# Side-chain changes in a minibinder against an Ole e 1 family pollen protein

The target is a pollen Ole e 1 allergen and extensin family protein from Oleeae, or possibly one domain of it: MATSIADAQILGLNVTLNLNGTVNCTLNSTIGGPPFPNATVQLQCPPGINITTAITNSLGQFNLNVSVPRILPSLLNCSLVVLTPLANCNASLPPVGRLVSGPLAVVRVDIINNTITIFLRLLGLFFNAEIGSG

The starting design is a 92-residue minibinder: SDEEMKEEIRKFFEKISEPGMSAKKAKKLFKKFKKKIEKKGYKNAPRRAIALDIIETVIIMKKFYEEGYISKEDYKKFLKLIKKEFDELLNQ

Structure prediction before any mutation:
Amino acid sequence: MATSIADAQILGLNVTLNLNGTVNCTLNSTIGGPPFPNATVQLQCPPGINITTAITNSLGQFNLNVSVPRILPSLLNCSLVVLTPLANCNASLPPVGRLVSGPLAVVRVDIINNTITIFLRLLGLFFNAEIGSG
Amino acid sequence: SDEEMKEEIRKFFEKISEPGMSAKKAKKLFKKFKKKIEKKGYKNAPRRAIALDIIETVIIMKKFYEEGYISKEDYKKFLKLIKKEFDELLNQ
């Protein structure tokens, strides 16, 4: 059953997801590389379901801080997708396919004034040729 | 009946919320409980679905507490808040 925003308010708990990270212009984040600036990143919880997006700065850094209508188990199964193709930061890199994370780690949960903040951590980004073109 | 289903759900919530209940055991019990509850009547099905989601969330937060990601103080706050909302859901 789909739930409405009114149902979330009945629960009375506010939930915020927080993720800070850096995107490099590389096929594999463990190798390192120069920043991937002006890239659109998408938080998915669960994978395939868009929660929010952000754009990386000149240093490839991004911050995601999003309020969600209520706590759901699916909000604890998240991944990150870099929607912008690697060719945009390096023409020698693939023009199709996307960087994708594995499961984001939960590293802290704070509860302050009826707000649950779930702190996520990006463990790595890896190129996947089969995900999306665009 | 609706009242019998509410009481069954309430008892389960209290059971998995006890300090001596591990998150691993609670998860196993919840899988069986959810199957049983979902096979019963359809009255107030959205309320039932939300109540089951709340129970699963408590189990997940218990796991985070066991793993050291949430403080004892914050976990106690969570339990008080979620209990209040759970009771309001079932009594409305």

The site is largely hydrophobic. It comprises a target strand from Val106 to Ile111 with nearby Asn114 and Ile116, a loop from Leu11 to Leu13, and a stretch from Arg70 to Leu76. The binder faces it with helix 3, helix 4 and the loop between them. All structures and effects on binding are computed rather than measured, reflecting how a structure prediction model judges the interface. Each candidate is made from the current lead, which at first is the starting design.

## Glu56→Tyr

Glu56→Tyr, in helix 3, is predicted to be helpful. The glutamate rests against target Pro73 alone, whereas the tyrosine also covers Ile71 and Leu72. An aromatic ring probably suits this nonpolar patch better than a carboxylate. Neighbouring binder residues adjust: Ile60 trades target Pro73 for Ile71, Met61 reaches target Ile111, and Phe64 leaves target Leu76. This candidate becomes the current lead.

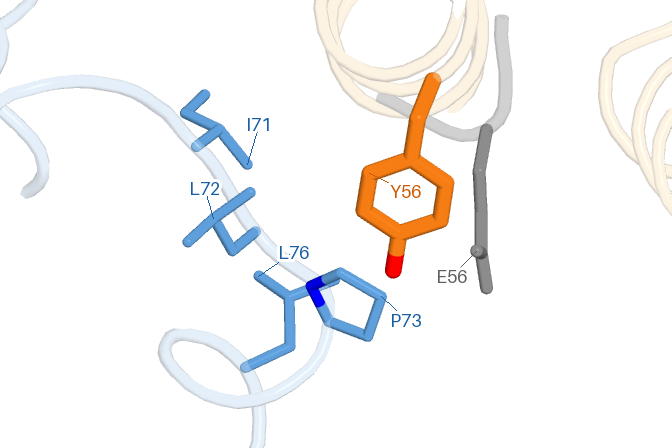
Glu56→Tyr, with the old side chain in gray, the new one in orange, and target Ile71, Leu72, Pro73 and Leu76 in blue. Here and below, any dashes link polar atoms that lie close in one sampled model; some don't hold up in repeat predictions, and the text doesn't count them.

## Lys63→Gly

The candidate with Lys63→Gly ranks lower and is set aside. Neither residue touches the target consistently, so contacts do not explain the result. Glycine is a poor helix former and may loosen helix 3.

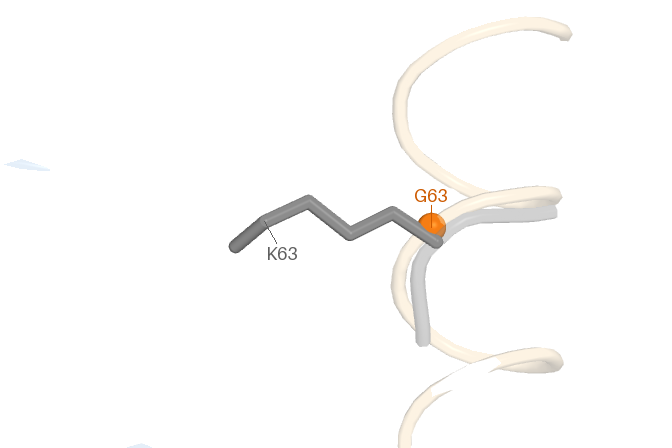
Lys63→Gly, with no target residue near enough to be drawn.

## Asp53→Glu

Asp53→Glu, in helix 3, is disfavored by the calculation. Both acids form a salt bridge with target Arg70, but the glutamate lacks the aspartate's contact with target Leu72. Since the charge is the same, the longer side chain presumably fits less well. Asp53 stays.

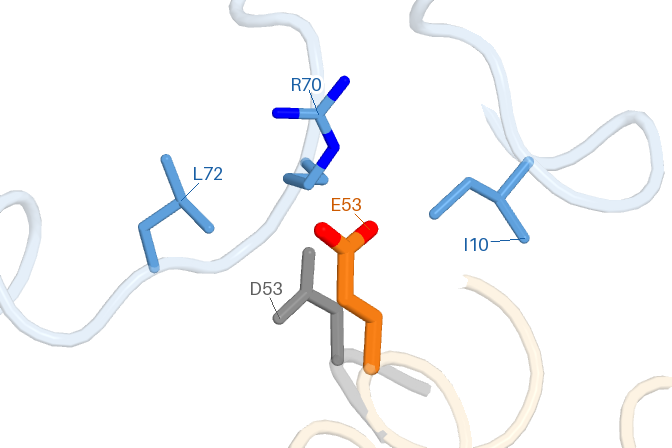
Asp53→Glu beside target Ile10, Arg70 and Leu72.

## Phe78→Asn

With Phe78→Asn, in helix 4, the design is predicted to bind far worse. The phenylalanine lies against target Ile111 and Ile116, while the asparagine variant cannot be placed reliably on the target. A small polar amide is probably no substitute for a large ring among these aliphatic side chains, and Phe78 is retained.

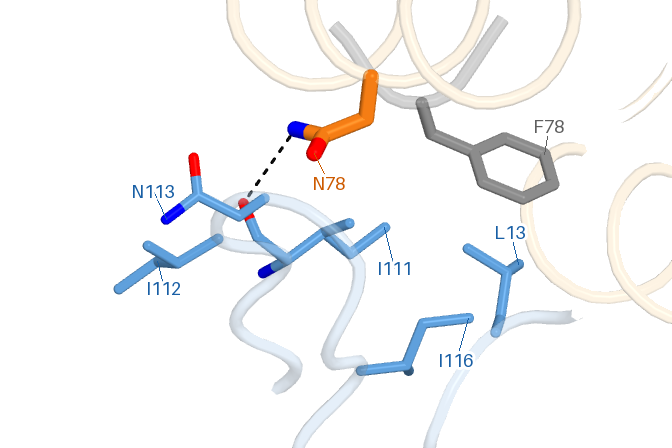
Phe78→Asn with target Leu13, Ile111, Ile112, Asn113 and Ile116.

## Ile82→Lys

Ile82→Lys, also in helix 4, is predicted to be very harmful and is not kept. The isoleucine only grazes target Leu13; the lysine presses against it and hydrogen bonds to target Asn114. Binder Tyr69 gains a hydrogen bond too, but Asp74 loses its packing and backbone hydrogen bond with target Ile111. That loss, or the cost of a charge beside a hydrophobic surface, may outweigh the new contacts.

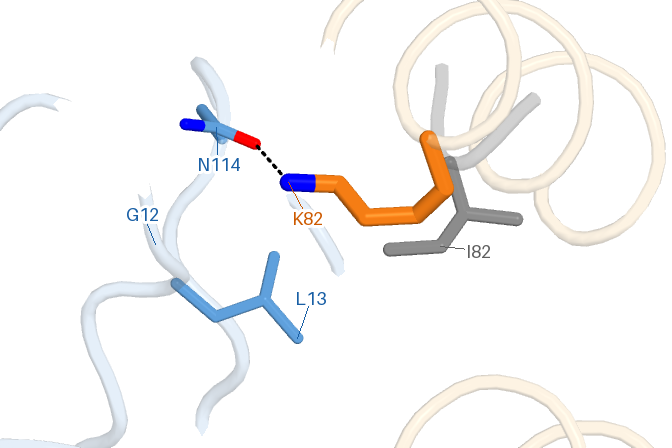
Ile82→Lys near target Gly12, Leu13 and Asn114.

## Asp74→Asn

The calculation disfavors Asp74→Asn in helix 4. The aspartate sits near the like charge of target Asp110, so a neutral amide might seem preferable. However, it also packs against target Ile111 and hydrogen bonds to its backbone, whereas the asparagine hardly reaches either residue. The hold on Ile111 appears to be worth the repulsion, and Asp74 stays.

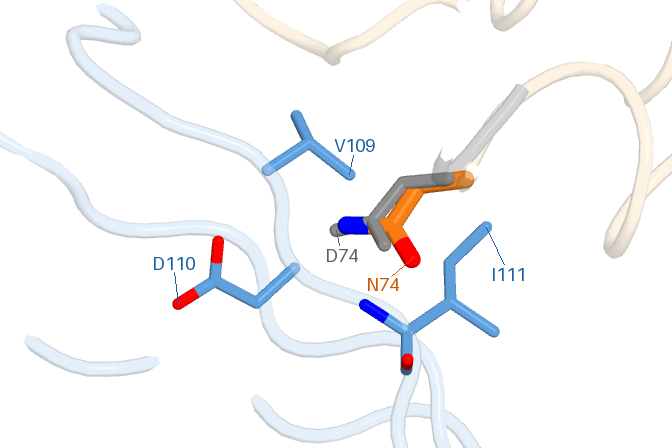
Asp74→Asn alongside target Val109, Asp110 and Ile111.

## Met61→Val

Met61→Val, in helix 3, ranks lower and is dropped. The long, flexible methionine spans target Ile71, Val109, Ile111 and Ile116. Valine makes only glancing contacts and is probably too short to fill this space. Binder Tyr69 gains contacts along the target strand, but Asp74 again lets go of target Ile111.

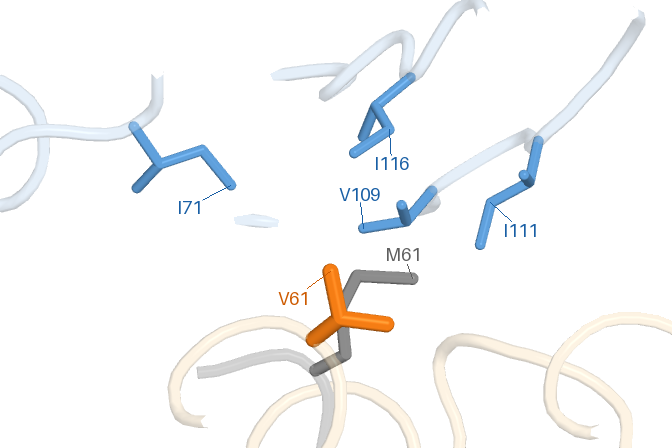
Met61→Val among target Ile71, Val109, Ile111 and Ile116.

## Thr57→Gln/Ile60→Leu/Glu85→Gln

The combination Thr57→Gln/Ile60→Leu/Glu85→Gln is predicted to bind worse. In helix 3, Gln57 merely brushes target Ile71, where the threonine packs, and Leu60 keeps target Ile71 and Leu76. In helix 4, Gln85 retains target Leu11 and adds Ile10. Binder Tyr56 loses target Ile71 and Leu72, suggesting looser packing on that loop, though no single change can be blamed. None is carried forward.

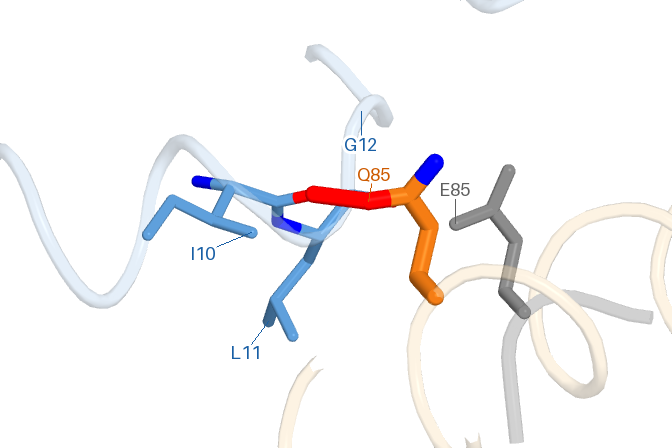
Glu85→Gln beside target Ile10, Leu11 and Gly12.

## Ile50→Ala/Tyr69→Leu/Leu81→Asn

Ile50→Ala/Tyr69→Leu/Leu81→Asn is predicted to be harmless, ranking about level with the current lead. Ala50 in helix 3 gives up packing against target Ile10, and Asn81 in helix 4 keeps only faint contact with target Asn114. In the loop, Leu69 preserves the tyrosine's contacts with target Val106 and Val107 and its main-chain hydrogen bond to Val109. The lost packing seems dispensable, although opposing effects could cancel. The current lead is unchanged.

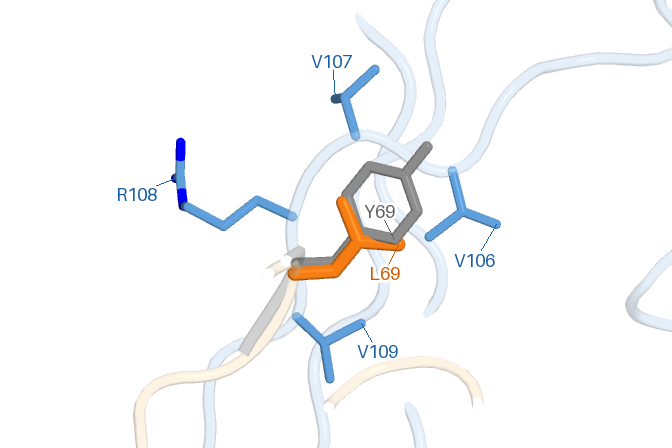
Tyr69→Leu against target Val106, Val107, Arg108 and Val109.

## Ile60→Leu

On its own, Ile60→Leu is predicted to be harmful. The leucine still meets target Leu76 but loses Ile71. Binder Tyr56 also parts from target Ile71, and Met61 from target Ile111. The two isomers are similarly hydrophobic, so the position of the branch probably matters for seating this part of helix 3. Ile60 remains.

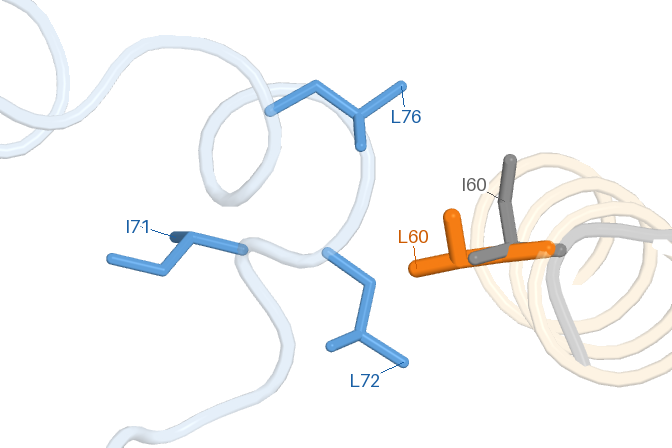
Ile60→Leu with target Ile71, Leu72 and Leu76.

## Phe64→Ile

The candidate carrying Phe64→Ile in helix 3 ranks lower and is discarded. The ring covers target Val106 and Val109, while isoleucine reaches only Val106. The binder also shifts, breaking the salt bridge from Asp53 to target Arg70 and separating Tyr56 from target Ile71. The ring's bulk may therefore help position the whole helix.

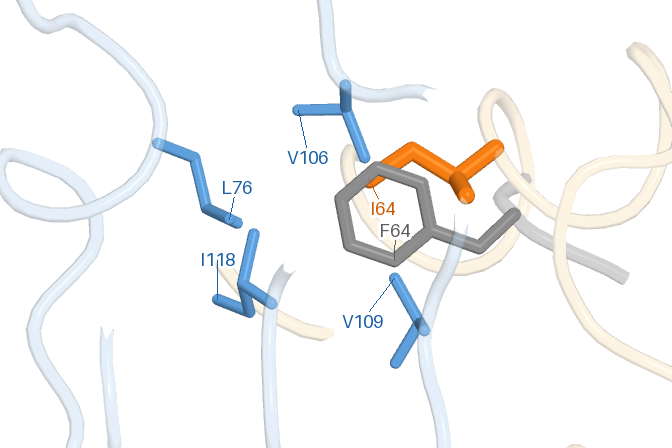
Phe64→Ile near target Leu76, Val106, Val109 and Ile118.

## Ile54→Leu/Phe64→Ala/Phe78→His

Ile54→Leu/Phe64→Ala/Phe78→His is strongly disfavored by the calculation and is not adopted. No dependable binding arrangement emerges, so the new contacts are unknown. In the current lead, Ile54 of helix 3 only skims target Leu11, whereas the phenylalanines together cover target Val106, Val109, Ile111 and Ile116. Losing that hydrophobic cover is a plausible cause, but the effects are not separated here.

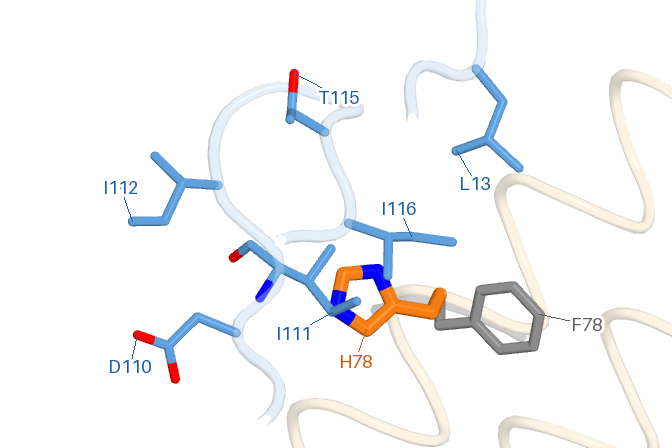
Phe78→His, with the variant laid onto the earlier design's pose, near target Leu13, Ile111 and Ile116.

## Leu79→Gln

Leu79→Gln, in helix 4, is predicted to bind better and joins the current lead. Neither side chain has a lasting contact with the target, and the only gain is that binder Glu85 now packs against target Gly12. The contacts offer little explanation; an indirect effect on how helix 4 sits is possible.

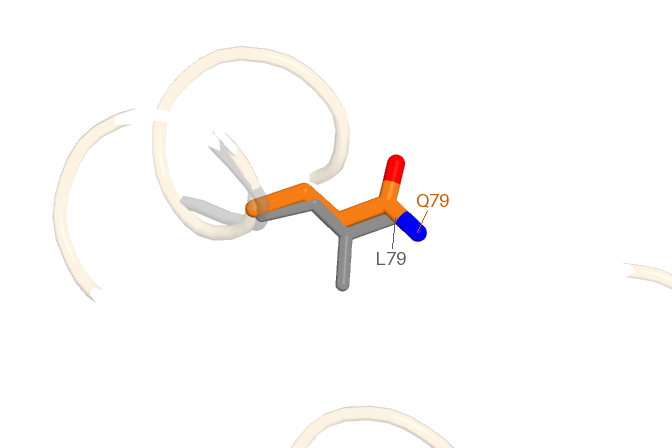
Leu79→Gln, with no target residue close enough to appear.

## Tyr56→Gly/Tyr69→Asp/Asp74→Gln

With Tyr56→Gly/Tyr69→Asp/Asp74→Gln, the design ranks far lower. Gly56 has no side chain to lay over target Ile71, Leu72 and Pro73. Asp69 loses target Val107, and Gln74 no longer packs against target Ile111, although both positions keep their hydrogen bonds to the target backbone. Those bonds, plus new contacts from binder Ile60 and Phe64, apparently cannot offset the combined loss of packing. The current lead stands.

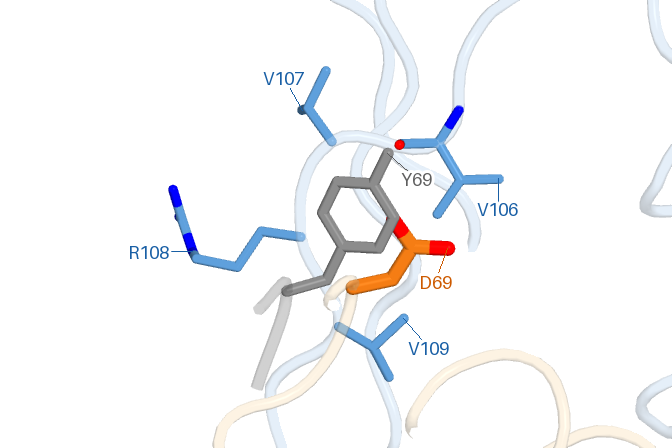
Tyr69→Asp beside target Val106, Val107, Arg108 and Val109.

## Asp53→Ser/Tyr56→Leu/Phe78→Thr

Asp53→Ser/Tyr56→Leu/Phe78→Thr is predicted to be very harmful and is left behind. The candidate finds no well-defined position on the target. It removes the charge paired with target Arg70, the ring over target Ile71 to Pro73, and the ring against target Ile111 and Ile116. The result resembles those of the other candidates lacking Phe78, but all three changes may contribute.

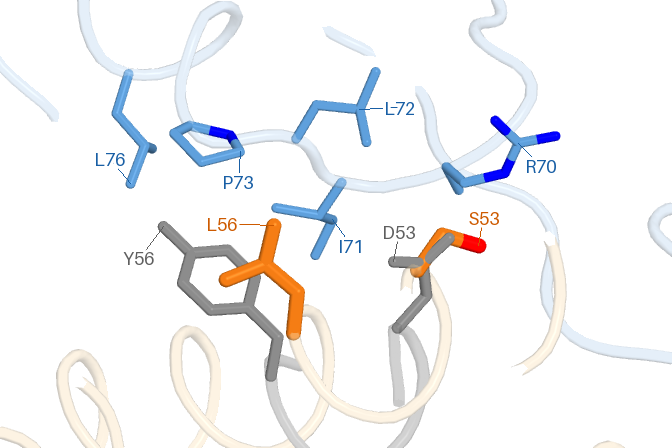
Tyr56→Leu and Asp53→Ser with target Arg70, Ile71, Leu72, Pro73 and Leu76.

## Ile54→Leu/Tyr69→Leu/Phe86→Met

The calculation favors Ile54→Leu/Tyr69→Leu/Phe86→Met, and all three changes are kept. Leu54 rests on target Leu11, as Ile54 does in the design it comes from. Leu69 maintains the contacts with target Val106 and Val107 and the main-chain hydrogen bond to Val109. Position 86, in helix 4, has no persistent target contact with either side chain. These unchanged contacts do not account for the gain, and no single change can be credited.

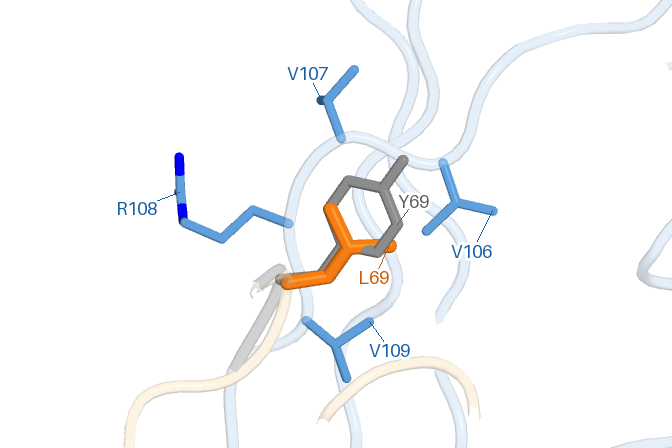
Tyr69→Leu along the target strand from Val106 to Val109.

## The final design and what the target wants

The best design overall carries Ile54→Leu/Glu56→Tyr/Tyr69→Leu/Leu79→Gln/Phe86→Met. It is predicted to bind far better than the starting design, and its interface is modelled with confidence.

Final sequence: SDEEMKEEIRKFFEKISEPGMSAKKAKKLFKKFKKKIEKKGYKNAPRRAIALDLIYTVIIMKKFYEEGLISKEDYKKFQKLIKKEMDELLNQ

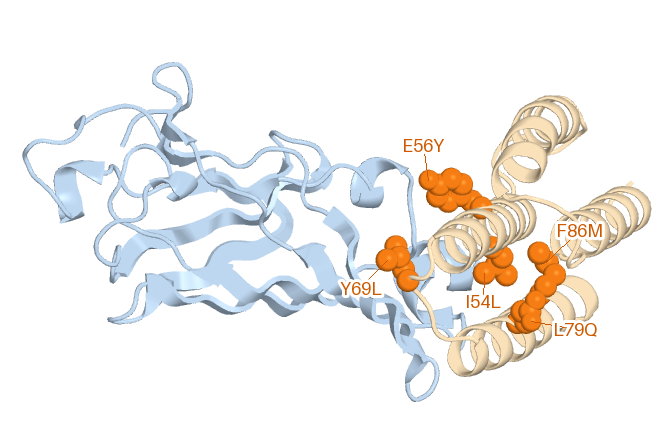
The whole final complex, with the target in pale blue, the binder in pale orange, and side chains that differ from the start as orange spheres.

The predictions favor a closely fitted hydrophobic face with a few polar anchors. On binder helix 3, this means an aromatic ring at 56 over target Ile71 to Pro73, isoleucine at 60 against target Ile71 and Leu76, a long nonpolar side chain at 61, and phenylalanine at 64 over target Val106 and Val109. On helix 4, it means phenylalanine at 78 against target Ile111 and Ile116; every candidate that replaces it ranks far lower.

The favored anchors are aspartates, one at binder position 53 paired with target Arg70 and one at 74 bonded to the backbone of target Ile111. Binder position 69 bonds to target Val109 through its main chain and accommodates tyrosine or leucine. Away from direct contact, glutamine is preferred to leucine at 79, while binder Leu54, Leu69 and Met86 are favored only as a set.

The predictions argue against smaller or more polar replacements for the central hydrophobic residues, against lysine at 82, and against glycine in helix 3. Even conservative changes at 53, 60 and 74 are disfavored, which suggests that this site needs a close match in side-chain length, branching and hydrogen bonding.